Interface edits in a minibinder against macrophage migration inhibitory factor

The starting design was a 68-residue helical minibinder that lay mainly with its second helix against macrophage migration inhibitory factor from Osteoglossocephalai. All structures and binding outcomes described here were computational estimates, and none was measured.

Target sequence: MPMFVVNTNVAKDSVPAELLSEATQELAKAMGKPQQYIAVQVVPDQMMMFGGKGDPCALCSLTSIGKISGAQNKQYSKLLMGLLNKHLGVSADRIYINFVDMDPANVAWNNSTFG

Starting design: QPLTPRDDYEESLEALRRAEKAAKDGSISPEILEYYRDDFEFSRSNYYAALAEDRRRRARGEPPIHKQ

In silico complex, binder last:
């Protein structure tokens, strides 16, 4: 179920095709989840400002049933900000990531909730 | 603190047990139960792989990679 969503003002033509697959593989490894249950979305070309500036930035969320904690989130932050810097050229000080731990009853897939 | 492969295995087993009860009650679908089963099998495979690697490292005189 992990869902990683990236909203960025980086242009679509500047987003490497590999970002989606690398983020999926790295999240599967870091979270101990099969790749087939991970979803990654990059939303480019957005009207965004960070700290009053229009330079490259990203607003993200990582949502999961479990696997969200203070210590794990520190590892995820390093991993994900590194990927966004590598692939999009966005500096870590211009990235916010919300980590959202979901109750299974509040997530649905294939016409059923997880709890 | 990052979860170890053992932590992942134990958490996924507990989640699978809860899912089995919920499926019996009809609270979740058979497809969601299979999701939890696959998650558990993945975590179990990772844990046993970590144990095997630690055994091989010990035989080479190296420290373990993962906490047990």
């Amino acid at each position: 179920m992990p869902m990683f969503v990236v909203n960025t003002n980086v242009a679509k033509d500047s987003v490497p095709a590999e970002l989606l697959s690398e983020a999926t593989q790295e999240l599967a490894k870091a979270m101990g989840k099969p790749q087939q249950y991970i979803a990654v979305q990059v939303v480019p070309d957005q009207m965004m400002m960070f700290g009053g500036k229009g330079d490259p930035c990203a607003l993200c969320s990582l949502t999961s049933i479990g696997k969200i904690s203070g210590a794990q989130n520190k590892q995820y932050s390093k991993l994900l900000m590194g990927l966004l810097n590598k692939h999009l050229g966005v500096s870590a000080d211009r990235i916010y990531i919300n980590f959202v731990d979901m109750d299974p009853a509040n997530v649905a897939w294939n016409n059923s909730t997880f709890g | 603190q990052p979860l170890t492969p053992r932590d992942d295995y134990e958490e996924s087993l507990e989640a699978l047990r809860r899912a089995e009860k919920a499926a019996k009650d009809g609270s979740i679908s058979p497809e969601i139960l299979e999701y939890y089963r696959d998650d558990f099998e993945f975590s179990r495979s990772n844990y046993y792989a970590a144990l095997a690697e630690d055994r091989r490292r010990r035989a080479r005189g190296e420290p373990p990679i993962h906490k047990q």

Along that helix, binder I32, Y35 and Y36 gathered around target F114, with Y35 also hydrogen bonding to the backbone of target M1. Binder D38 hydrogen bonded to target Y37, D39 formed a salt bridge with target K33, and F42 covered the target loop from G32 to P34. On the first helix, binder D8 paired with target K67. Each mutant was made from and compared with the best design so far, called the template.

The first mutant, A to E at position 15 with D to S at position 39, was classified as affinity-enhancing in the prediction and became the template. Binder S39 gave up the salt bridge to target K33, which the new E15 only grazed. However, binder Y35 gained a hydrogen bond to that lysine and binder E11 paired with target K67, which may have more than repaid the loss.

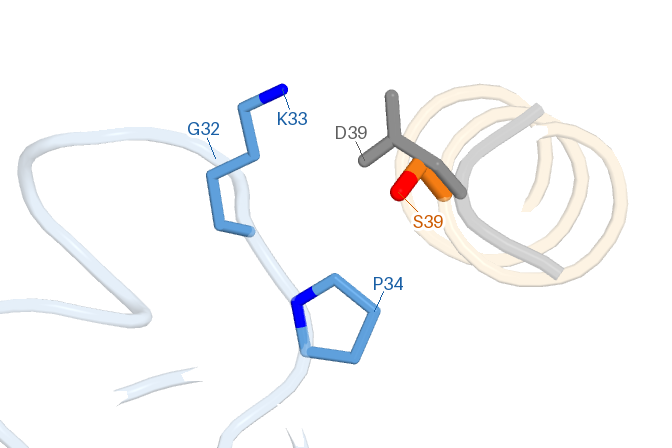
D to S at position 39 beside target G32, K33 and P34, with the old side chain gray, the new one orange and target residues blue. The close-ups each come from a single predicted structure, whose polar contacts are dashed; the text goes by what most predictions agree on, which may be fewer bonds.

If F to Y at position 42 and S to T at position 43 were made, the model indicated, binding would probably be improved. The tyrosine kept the ring's contacts with target G32 to P34 and reached target A28, hydrogen bonding to its backbone. Binder T43 only brushed target G32, so the tyrosine seemed the likelier contributor, although neither edit was isolated. Both were kept.

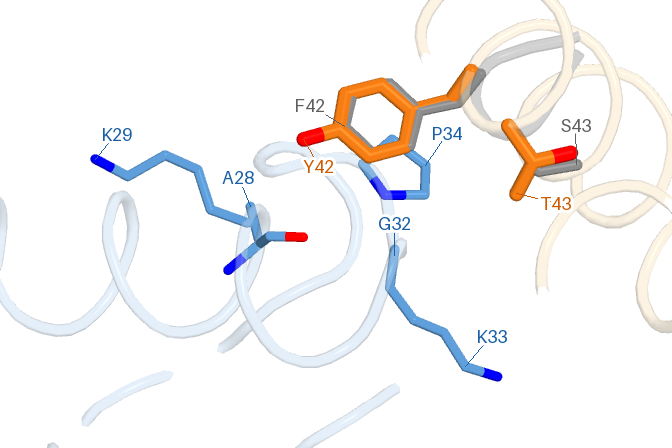
F to Y at position 42 and S to T at position 43, near target A28 and G32 to P34.

With S to D at position 39 and Y to M at position 42, the binder was predicted to grip the target far worse, and the template stood. The aspartate restored the salt bridge to target K33, but methionine lost target A28, and binder E11 parted from target K67. A flexible chain may have covered the loop less well than a flat ring.

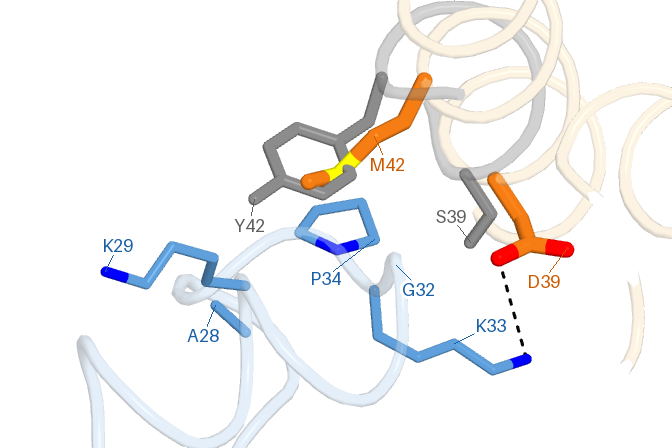
Y to M at position 42 and S to D at position 39, near target A28, K33 and P34.

Adding L to V at position 3 and I to L at position 28 was expected to make binding about the same, and neither was kept. The shorter valine held target Q72 but lost K67, while binder L28 only skimmed the target's C-terminal residues and binder S29 lost its backbone hydrogen bond to target S112. These peripheral contacts apparently counted for little.

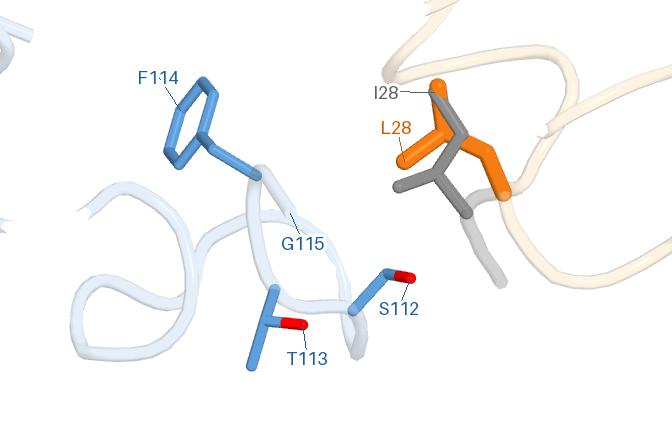
I to L at position 28 beside target S112 to G115.

The mutant combining D to L at position 8 with I to L at position 32 was predicted to be strongly affinity-enhancing and became the template. The pose shifted. Binder L8 exchanged a salt bridge with target K67 for packing against target G32, and L32 left target W109, S112 and T113 to sit against P104 and F114. Binder E15 now paired with target K33, and binder S29 hydrogen bonded to the backbone of target F114. The two leucines may have allowed a better overall seating, but their shares could not be separated.

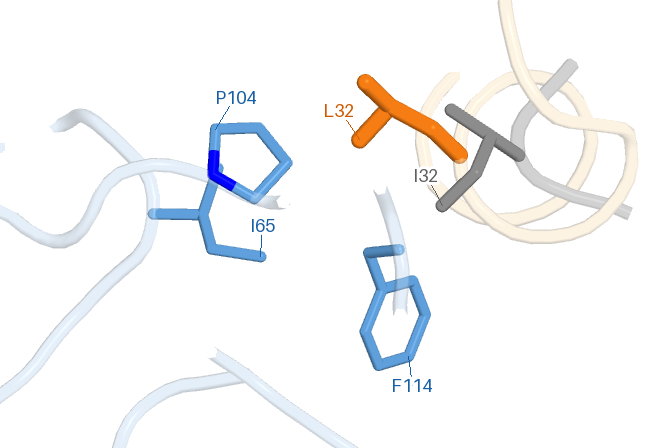
I to L at position 32 near target I65, P104 and F114, with the old binder laid onto the new pose.

Were P to H at position 2 and Y to W at position 36 introduced, modelled binding would probably be compromised. Histidine kept the contact with target Q75, and tryptophan rested on target I65, which the tyrosine had hardly reached. Binder E15 lost its salt bridge to target K33, perhaps because the larger ring disturbed the lysine. Neither edit was retained.

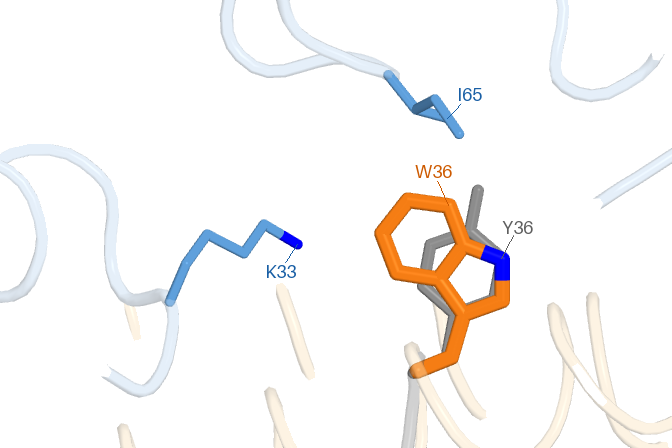
Y to W at position 36 beside target K33 and I65.

With D to Y at position 38 and Y to Q at position 42, the computed grip was far worse, and both were dropped. The edits removed the aspartate that had hydrogen bonded to target Y37 and the ring that had covered target A28 and G32 to P34. The binder could not be placed reliably, so its new contacts were unknown.

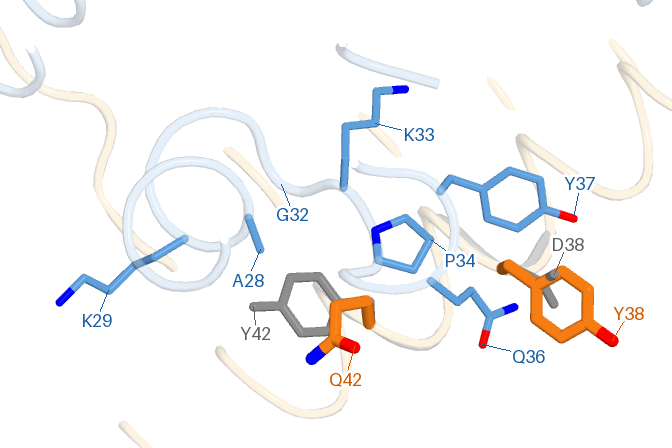
Y to Q at position 42 and D to Y at position 38, with target A28, P34 and Y37.

Introducing E to Q at position 11 and E to M at position 15 was expected to weaken binding, and the template was unchanged. Glutamine reduced the salt bridge with target K67 to a hydrogen bond, while methionine lost target K33 and found no steady partner. Removing both negative charges probably left the first helix less complementary to these lysines.

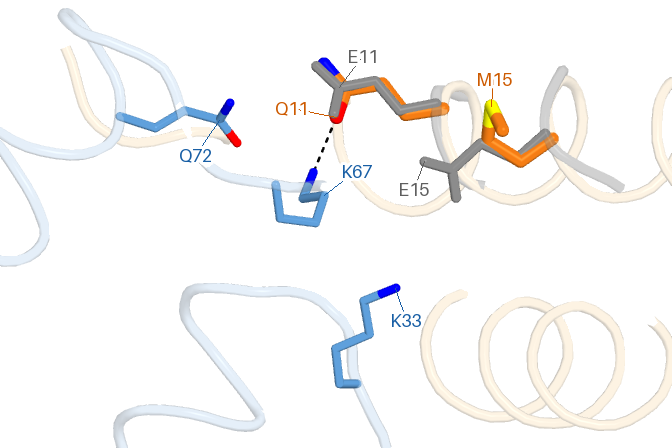
E to Q at position 11 and E to M at position 15, with target K33, K67 and Q72.

For L to N at position 3 with E to N at position 11, the computed classification was affinity-reducing, and neither was kept. Binder N3 scarcely met target Q72, against which leucine had packed, and N11 only grazed target K67. Asparagine presumably offered too little nonpolar surface at the first site and too little reach at the second.

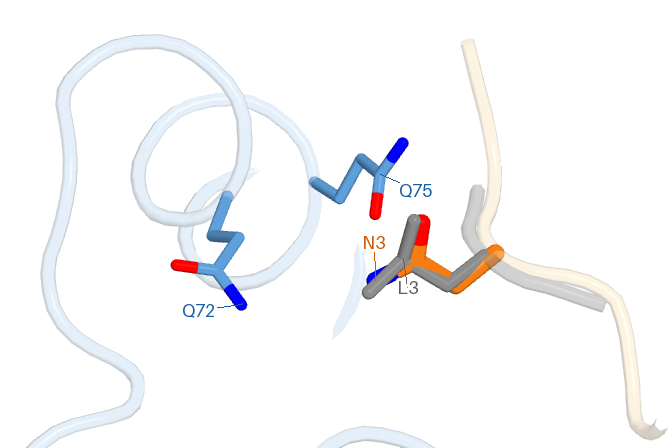
L to N at position 3 beside target Q72 and Q75.

If E to Q at position 11 and L to E at position 32 were made, binding would be severely compromised, according to the prediction. Binder Q11 again hydrogen bonded to target K67. Binder E32 reached the backbone of target G115 but lost P104, and binder S29 and E31 let go of target F114. A carboxylate probably suited this nonpolar patch poorly. The template stood.

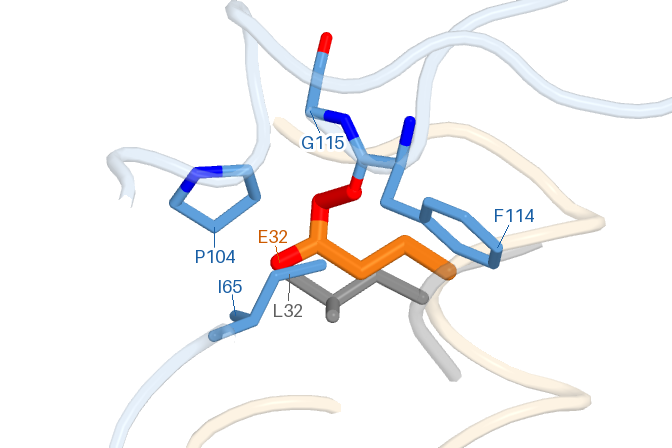
L to E at position 32 among target I65, P104, F114 and G115.

With L to I at position 32 and Y to F at position 42, the binder was modelled to grip worse, so both reversions were discarded. Isoleucine returned to target W109, S112 and T113 at the expense of P104, and binder S29 lost its hydrogen bond to target F114. Phenylalanine kept the tyrosine's packing partners, which pointed tentatively to position 32 as the cause.

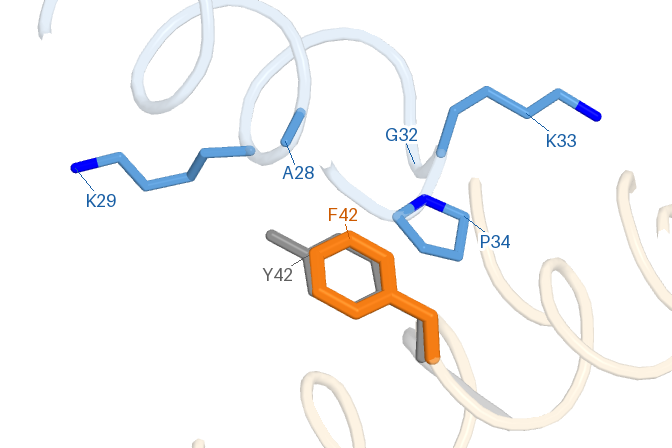
Y to F at position 42 near target A28 and G32 to P34.

Adding S to Q at position 29 and L to V at position 32 was predicted to make binding much weaker, and neither was retained. Glutamine lay against target S112 without the serine's hydrogen bond to target F114, and valine touched F114 but missed target P104. Like isoleucine, valine branches close to the backbone, a shape that may have fitted this site poorly.

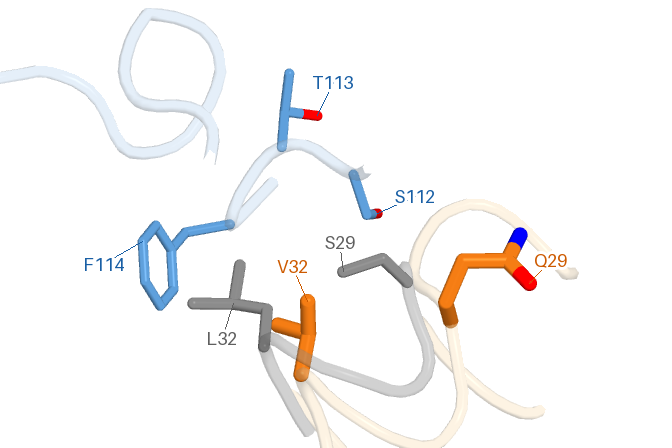
L to V at position 32 and S to Q at position 29 near target S112 to F114, with the old binder laid onto the new pose.

The mutant carrying Q to S at position 1 and E to P at position 31 was computed to be affinity-enhancing and became the template. The contacts did not explain this, since binder position 1 still grazed target Q75 and position 31 still rested on target F114. Proline may have steadied the start of the second helix, where its rigid ring is readily accommodated.

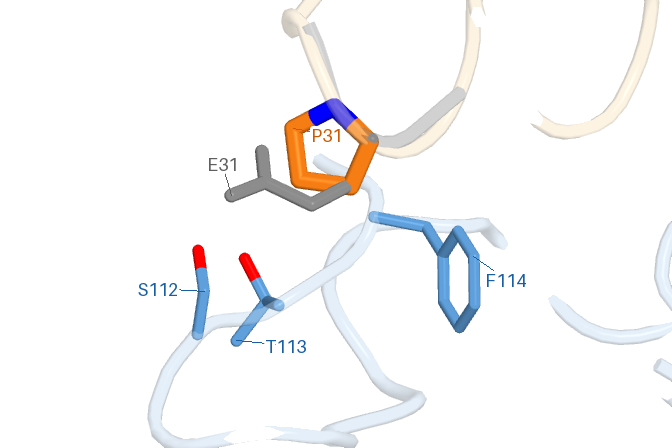
E to P at position 31 beside target S112, T113 and F114.

Had E to K at position 11 and Y to T at position 35 been adopted, predicted binding would have been greatly compromised, so the template stood. Lysine put a like charge near target K67 and made no steady contact. Threonine touched target Y37 and F114 but lost the tyrosine's hold on target M1 and K33, including the backbone hydrogen bond. Repulsion and lost reach could both have contributed.

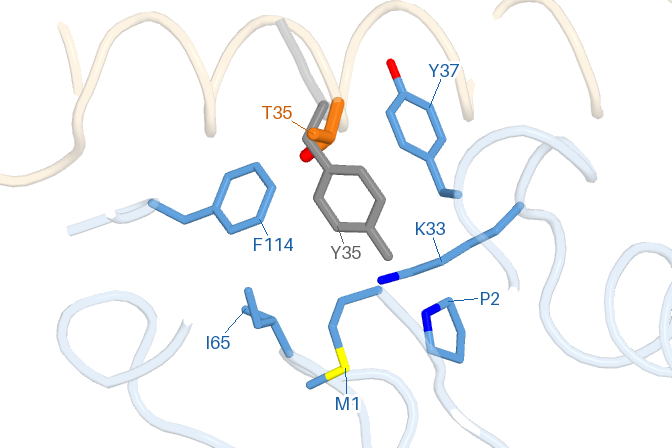
Y to T at position 35 among target M1, K33, Y37 and F114.

With S to E at position 39 and Y to D at position 42, the expected grip was far worse, and both were rejected. No reliable pose emerged. In the template, serine had hydrogen bonded to target K33 and tyrosine had covered the surrounding loop, a surface that a short, charged aspartate seemed ill suited to bury.

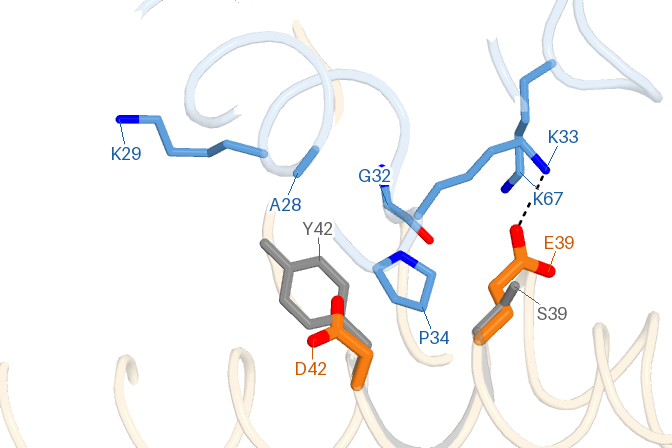
Y to D at position 42 and S to E at position 39, with target A28, K33, P34 and K67.

Adding S to N at position 1 and P to M at position 31 made essentially no difference to predicted binding, and neither was kept. Binder N1 gained a backbone hydrogen bond with target Q75, and methionine spread beyond target F114 to W109, S112 and T113. The extra contacts brought no evident gain, possibly because proline's rigidity was lost.

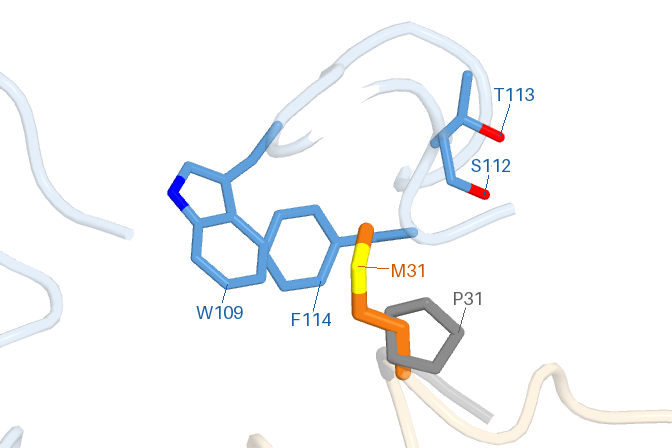
P to M at position 31 beside target W109 and S112 to F114.

The mutant with L to F at position 8 and L to M at position 32 was modelled as affinity-reducing and was set aside. Phenylalanine added target A30 and M31 to its predecessor's contact, methionine added target I65, and binder E15 switched from target K33 to K67. The broader packing did not account for the decline.

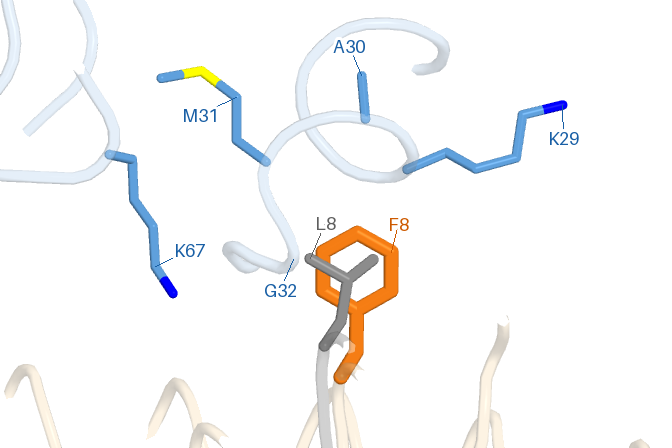
L to F at position 8 near target A30, M31, G32 and K67.

If E to Q at position 11 and S to N at position 39 were made, computed binding would be largely untouched, and the template remained. Glutamine hydrogen bonded to target K67, while asparagine only brushed the target loop around K33. Binder Y35 gained a hydrogen bond to that lysine, perhaps offsetting the bonds lost from binder S39 and E15.

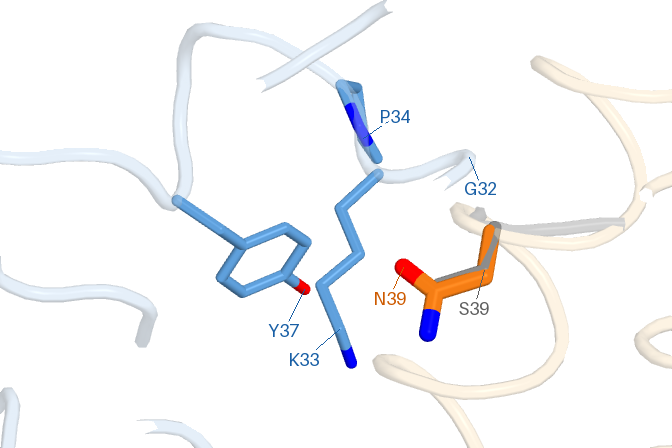
S to N at position 39 beside target G32 to P34 and Y37.

The best design was therefore the thirteenth mutant, which had a confidently modelled interface and was predicted to bind far better than the start. It carried Q to S at position 1, D to L at 8, A to E at 15, E to P at 31, I to L at 32, D to S at 39, F to Y at 42 and S to T at 43.

Final design: SPLTPRDLYEESLEELRRAEKAAKDGSISPPLLEYYRDSFEYTRSNYYAALAEDRRRRARGEPPIHKQ

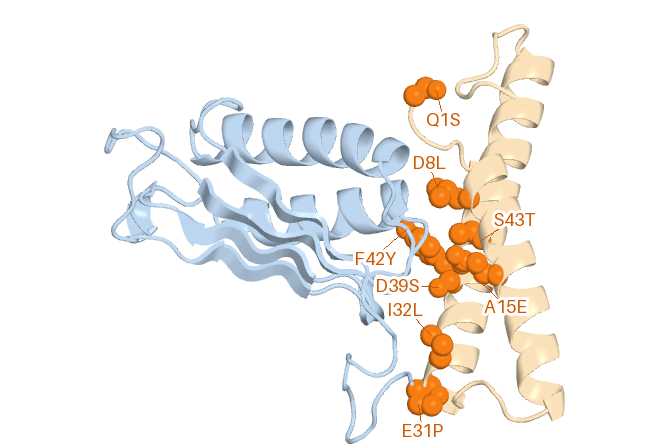
The whole final complex, with the target pale blue, the binder pale orange and side chains that differ from the start as orange spheres.

Because the edits came in pairs, preferences at single positions remained inferences. The predictions favored an interface carried by the binder's second helix: leucine at position 32 against target P104 and F114, tyrosine at 35 reaching target M1, and an aromatic ring at 42, preferably tyrosine, over target A28 and G32 to P34. Around these, they favored leucine at 8, proline at 31, and small hydrogen-bonding residues at 29, 38 and 39, facing target F114, Y37 and K33 respectively. Glutamates at binder positions 11 and 15 complemented target K67 and K33, although glutamine at 11 was tolerated in one pairing. The predictions disfavored mutants with a nonaromatic residue at 42, with glutamate, valine, isoleucine or methionine at 32, with both of those glutamates removed, or with lysine at 11 alongside a short residue at 35. Larger side chains that merely touched more of the target brought no predicted benefit.